The target was a DUF3888 domain-containing protein from Bacillales: MKKSLLILITFLTLFSYSPVQAETVSKNDIQLHDDLIFIMFYPSIQQELKKQYGEIKQNYCGEITQIKKLPQGSYLFNVTVQVTTFEGAHDPPNDLVAITFSNEKSIEWQAIDFKRRRLKPNEITKCRHPL

We began with this 86-residue minibinder: HELDKILSFLLELMLQFYDERDRLVDILHFLDAAYAAAGGGSEELAEQIAEVNAAKRAVDEILMALVKMYKKNFKERERQRRQQQQ

This is the structural model for those sequences.
Amino acid sequence: MKKSLLILITFLTLFSYSPVQAETVSKNDIQLHDDLIFIMFYPSIQQELKKQYGEIKQNYCGEITQIKKLPQGSYLFNVTVQVTTFEGAHDPPNDLVAITFSNEKSIEWQAIDFKRRRLKPNEITKCRHPL
Amino acid sequence: HELDKILSFLLELMLQFYDERDRLVDILHFLDAAYAAAGGGSEELAEQIAEVNAAKRAVDEILMALVKMYKKNFKERERQRRQQQQ
Repeated sequence: MKKSLLILITFLTLFSYSPVQAETVSKNDIQLHDDLIFIMFYPSIQQELKKQYGEIKQNYCGEITQIKKLPQGSYLFNVTVQVTTFEGAHDPPNDLVAITFSNEKSIEWQAIDFKRRRLKPNEITKCRHPL
Repeated sequence: HELDKILSFLLELMLQFYDERDRLVDILHFLDAAYAAAGGGSEELAEQIAEVNAAKRAVDEILMALVKMYKKNFKERERQRRQQQQ
């Protein structure tokens, strides 16, 4: 609240101060498309994690791992997203989670598959957005 | 044309808040490493971790609201386009 408000104010001033950074830094067309697709699924990912874990589950390192066009129609797809879950400040245990969403049976995307695997203690997770 | 501008603006905001979310996760990673290096007993580092986590949750809520707004405006644009085609 106190220092969180300060962090939020700092965030807002950074966006106001550096419009060039907002325009061009570290993006390319393929990465931008993947980010937009992932972001559009973000509320559904959070909902499915909450459903499967019984609580709000923190995650990072999100990416699209598969987009499969279905032969039944012109705009039907299965989209698989992957995230890594964490506890507290990014602590183990970490799960690698894959969720497959489909618009085959409904206009709204539905989670049709959920897989998770506990990461081994020394298993390295490589994110597309490293420091 | 007005809905197109709103959708473009919402996409830009979504990308900016997603980037900020990623920055906050990177900060958590750094603080976690510092906490472990200090032997896991630093009250100040634990407080900083809690504050950054709270900021990340707030950004997550903003992101989810932006996606909801984008979907609403997208559906309205498609409704208007369908009326123009009929």

The site combined a largely hydrophobic helical stretch of the target, from Leu32 to Gln46, with loops around Tyr60, His90 and Pro130. Two binder helices lay across it. All the structures and outcomes you'll see were computed, not measured.

Each step altered the best design so far, which we'll call the parent.

## Step 1: Asp26Gly and Asp32Asn

Together, Asp26Gly and Asp32Asn lowered predicted affinity. The binder's Asp26 had rested against target Leu131, and its Asp32 against target Ala89. Removing the negative charge near target Asp91 might sound attractive, but the variant could not be placed reliably, leaving the cause unclear.

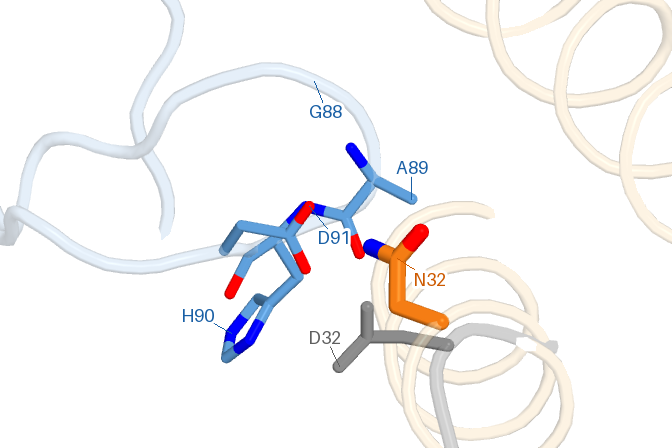
Asp32Asn near target His90 and Asp91, with the old side chain gray, the new orange and target residues blue. The close-ups each come from a single predicted structure, whose polar contacts are dashed; the description keeps to bonds found in a majority of the models.

## Step 2: Leu15Phe

With Leu15Phe, predicted binding was weaker. Leucine had touched target Leu32 and Leu36; phenylalanine kept Leu36 but traded Leu32 for Asp35. A charged neighbor probably suited the hydrophobic ring less well.

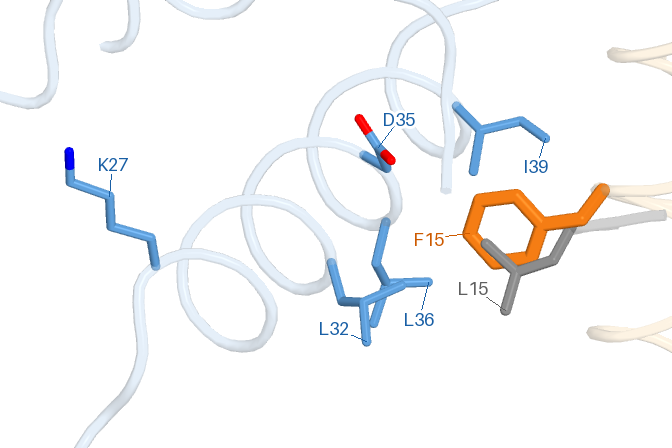
Leu15Phe beside target Leu32, Asp35 and Leu36.

## Step 3: Val25Met and Leu63Arg

Val25Met with Leu63Arg was expected to hurt badly. Valine had leaned on target Tyr60, while the leucine had no lasting partner. No dependable complex emerged, so crowding by methionine and an awkwardly placed arginine charge both remained guesses.

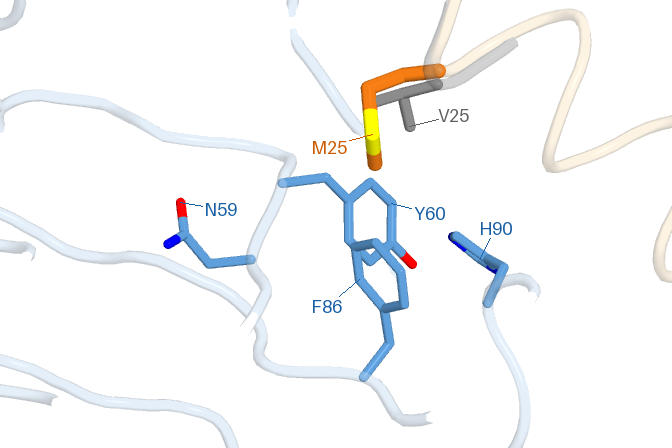
Val25Met near target Tyr60 and Phe86, overlaid on the parent.

## Step 4: Val67Pro

Val67Pro gave much higher predicted affinity and was carried forward. Proline touched the same target residues as valine: Ile39, Met40 and Pro43. But the binder shifted, its Met14 reaching target Met40 and its Lys71 leaving Met40 for a salt bridge with target Glu108. Its Asn53 lost a hydrogen bond to target Gln58. Proline often bends helices, so the gain may have come from a better overall seating.

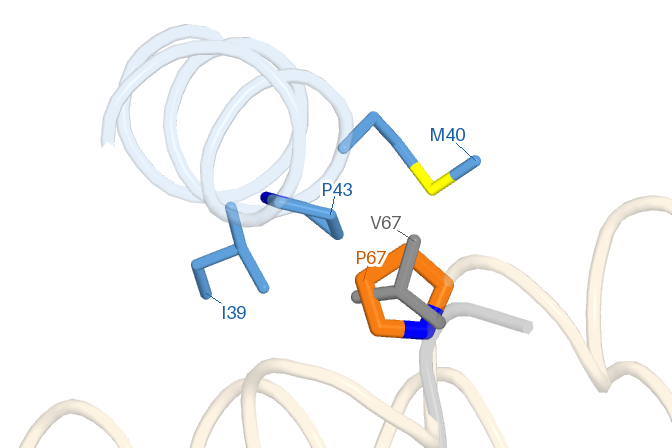
Val67Pro against target Ile39, Met40 and Pro43.

## Step 5: Met64Ser

Met64Ser made the design far less likely to bind, by the model. Methionine had covered target Pro43 and Gln46, a surface that small, polar serine presumably could not fill. The variant's placement was uncertain.

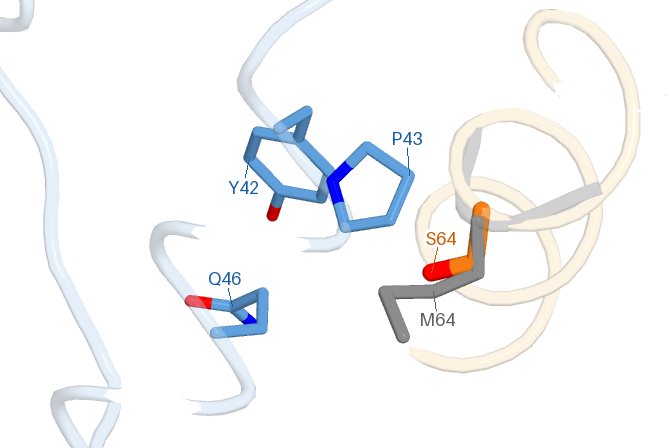
Met64Ser near target Tyr42, Pro43 and Gln46, overlaid on the parent.

## Step 6: His29Gln and Pro67Ile

Predicted binding was much weaker after His29Gln and Pro67Ile. Glutamine exchanged histidine's contact with target Tyr60 for a hydrogen bond to His90, and isoleucine touched target Tyr42 instead of Met40. The binder moved, separating its Met14 from target Met40 and its Leu15 from target Leu32 and Leu36. That lost hydrophobic packing was a plausible cause.

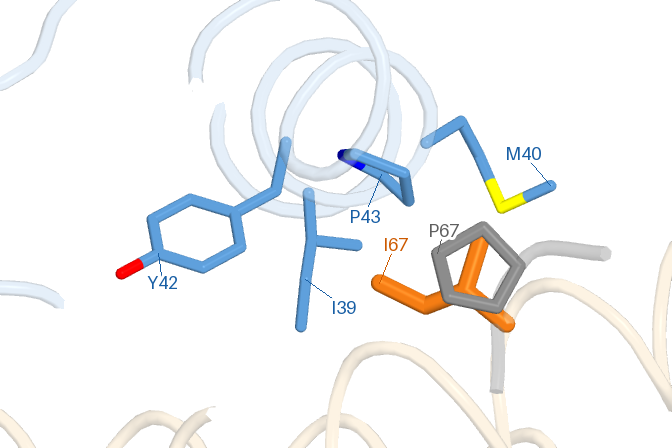
Pro67Ile among target Ile39, Met40, Tyr42 and Pro43.

## Step 7: Leu63Tyr

Leu63Tyr sharply lowered predicted affinity. In this parent, the leucine lay against target Tyr42. A larger ring may not have fitted, though there was no trustworthy arrangement to inspect.

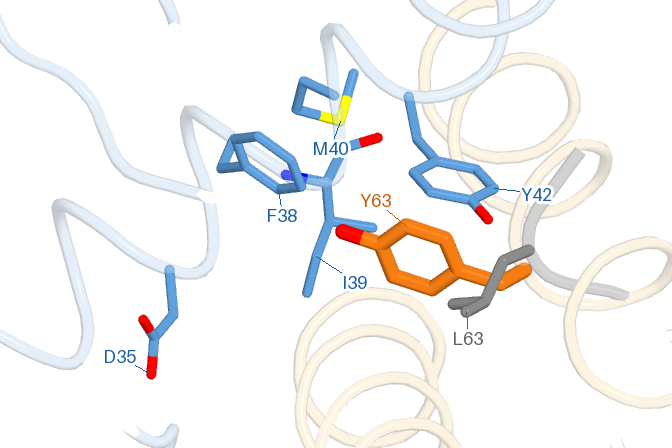
Leu63Tyr near target Ile39 and Tyr42, overlaid on the parent.

## Step 8: Leu11Val and Asp22Glu

Leu11Val and Asp22Glu strengthened predicted binding, and both entered the parent. Valine kept leucine's contact with target Leu36. Glutamate stayed beside target Pro130 but hydrogen-bonded to the backbone of Cys61 rather than to His129. As the binder resettled, its Lys71 gave up the salt bridge and returned to target Met40. Glutamate's longer reach may have helped, but neither replacement was tested alone.

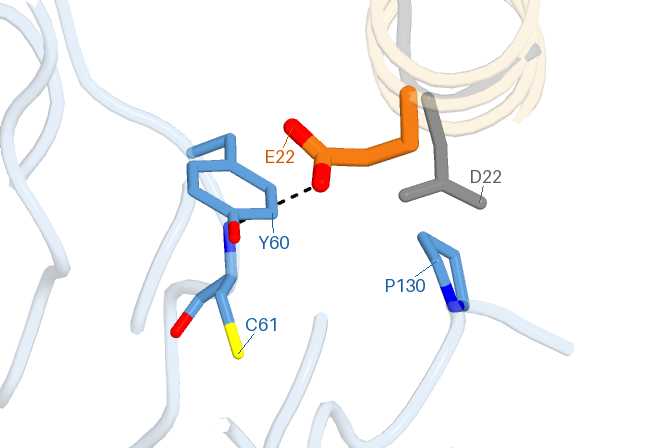
Asp22Glu beside target Tyr60, Cys61 and Pro130.

## Step 9: Lys68Glu

Lys68Glu left predicted affinity essentially unchanged and was not kept. Neither side chain consistently engaged the target, which probably explained why reversing the charge mattered so little.

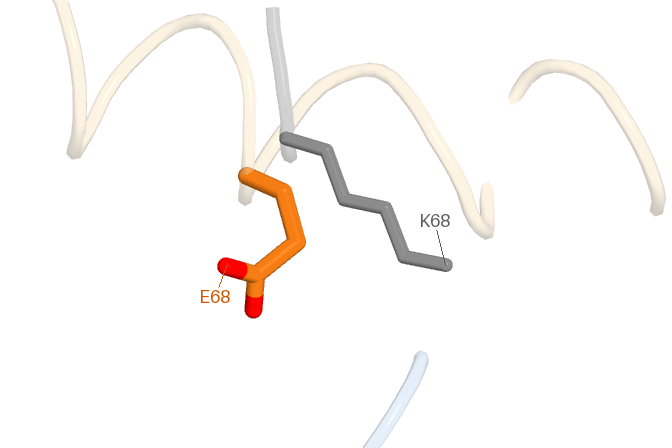
Lys68Glu, with no target residue near enough to draw.

## Step 10: Arg21Lys and Asp32His

The pairing of Arg21Lys and Asp32His was expected to hurt. Histidine removed a like-charge pairing with target Asp91 and hydrogen-bonded to it and to the Ala89 backbone. Lysine kept arginine's bond to the backbone of target Asn59, but neither bonded to nor touched Tyr42. The binder's Met64 also left that tyrosine, and these losses may have outweighed the gains.

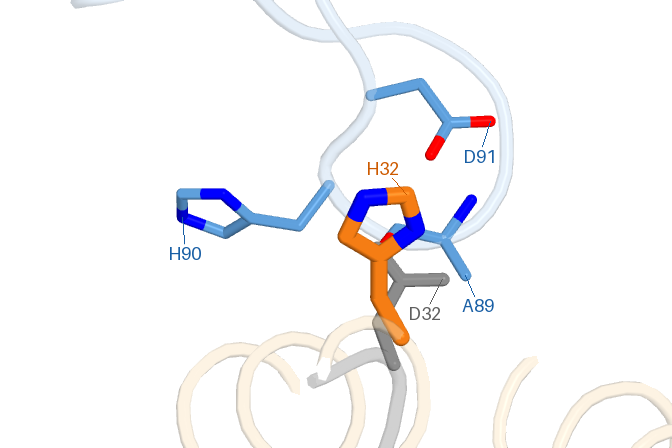
Asp32His beside target Ala89, His90 and Asp91.

## Step 11: Leu15Ile and Pro67Ala

Leu15Ile and Pro67Ala produced far weaker predicted binding. Leucine had met target Leu32, and proline had sat among target Ile39, Met40 and Pro43. Either replacement could have disturbed this hydrophobic fit; the modelled complex was too uncertain to say.

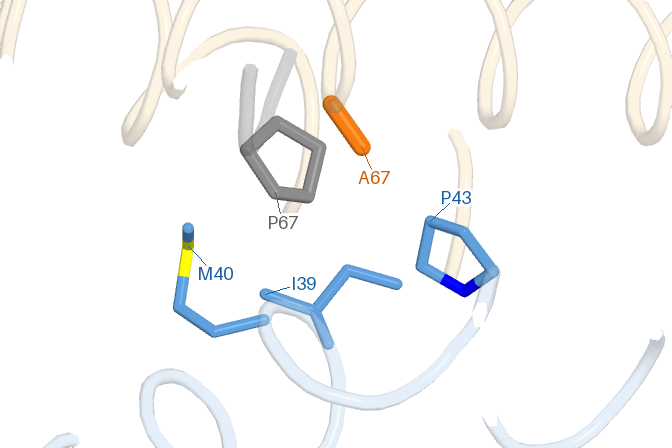
Pro67Ala near target Ile39, Met40 and Pro43.

## Step 12: Asp26Leu and Tyr70Leu

Predicted affinity fell steeply with Asp26Leu and Tyr70Leu. Binder position 26 lost a glancing contact with target His129, while position 70 still touched target Met40. Elsewhere, the binder's Tyr18 left target Pro130. These modest changes did not explain so large a drop.

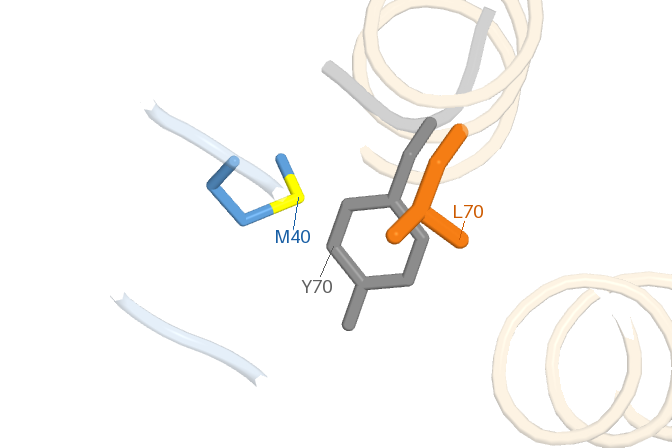
Tyr70Leu against target Met40.

## Step 13: Tyr18Asp and Arg21Lys

By the model, Tyr18Asp with Arg21Lys made binding far less likely. Tyrosine had spanned target Phe38, Ile39, Tyr42 and Pro130, and arginine had bonded to target Tyr42 and Asn59. No convincing complex remained. A short, charged aspartate probably suited that hydrophobic patch poorly, although the lysine may have contributed.

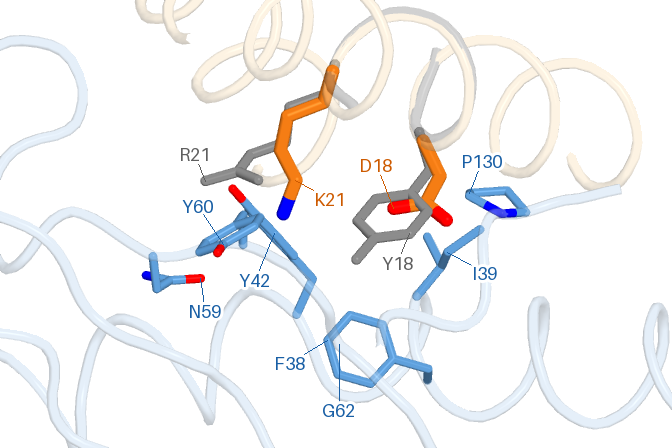
Tyr18Asp and Arg21Lys near target Phe38, Tyr42 and Asn59, overlaid on the parent.

## Step 14: Asp19Asn and Lys56His

Asp19Asn and Lys56His raised predicted affinity, giving us a new parent. Where aspartate had only grazed target Pro130, asparagine settled against it and hydrogen-bonded to the Leu131 backbone. Histidine preserved lysine's bond to target Gln58, added packing against Gln58 and Phe86, and bonded to the Asn59 backbone. Closer engagement of the loops was a likely reason, with neither replacement isolated.

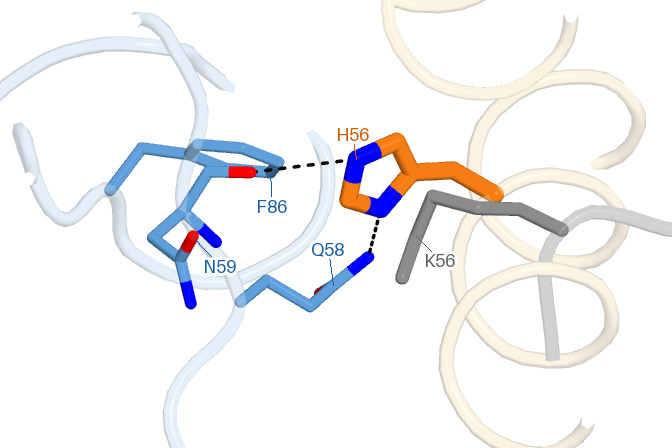
Lys56His among target Gln58, Asn59 and Phe86.

## Step 15: Asn19Tyr and His29Thr

Predicted binding held about level with Asn19Tyr and His29Thr, so the parent stayed. Tyrosine remained on target Pro130 and bonded to Asp35 instead of Leu131. Threonine gave up histidine's contacts with target Tyr60 and Asp91, merely brushing His90. Gains and losses may have cancelled.

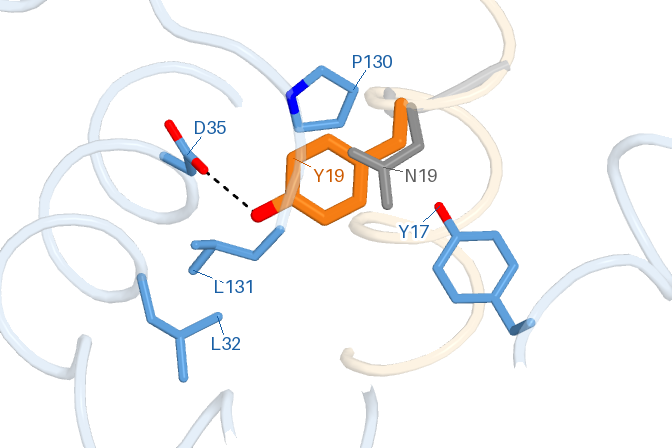
Asn19Tyr near target Asp35, Pro130 and Leu131.

## Step 16: Asp26Pro and Leu28Phe

Asp26Pro and Leu28Phe weakened predicted binding. Phenylalanine lay against target Phe86 and Ala89, where leucine had scarcely reached Ala89. Proline, however, lost aspartate's hydrogen bond to target His129 and may have strained the binder's first helix.

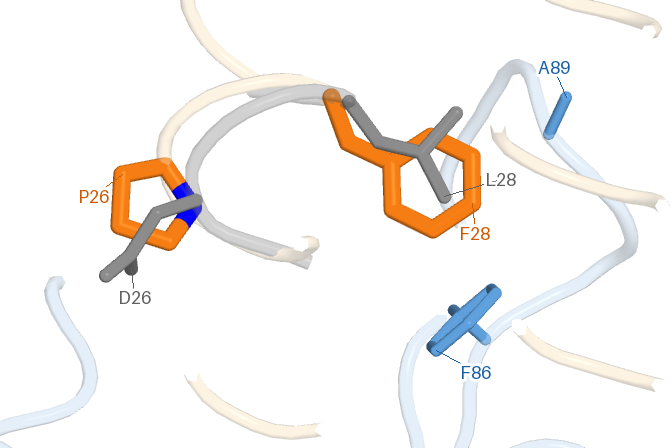
Leu28Phe and Asp26Pro, with target Phe86 and Ala89.

## What the predictions favor

The best design came from step 14 and carried Leu11Val, Asp19Asn, Asp22Glu, Lys56His and Val67Pro. Its predicted binding was far stronger than the starting design's, with a confidently modelled interface.

Its sequence was: HELDKILSFLVELMLQFYNERERLVDILHFLDAAYAAAGGGSEELAEQIAEVNAAHRAVDEILMALPKMYKKNFKERERQRRQQQQ

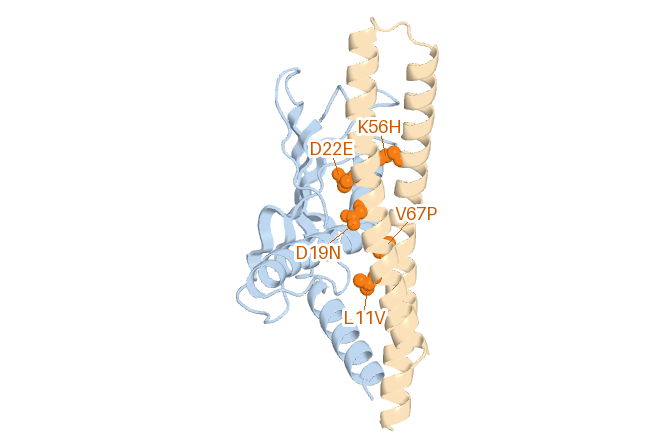
The final complex, with the target pale blue, the binder pale orange and the replaced side chains as orange spheres.

So what does this target want? Along its helical face, the predictions favor well-fitted hydrophobic side chains: the binder's Leu15, Tyr18, Leu63 and Met64, supported by Val11, Met14 and Tyr70. Proline at binder position 67 was the one replacement to improve predicted binding on its own.

Around that core, they favor hydrogen-bonding side chains with suitable reach. The binder's Arg21 and Asp60 engaged target Tyr42, while its Asn19, Glu22 and His56 reached the target backbone at Leu131, Cys61 and Asn59, respectively.

They argue against aromatic rings at binder positions 15 and 63, and against a small polar residue at 64. More tentatively, because the evidence came from paired replacements, they discourage a charge at 18, lysine at 21, and giving up the binder's Asp26 or Pro67.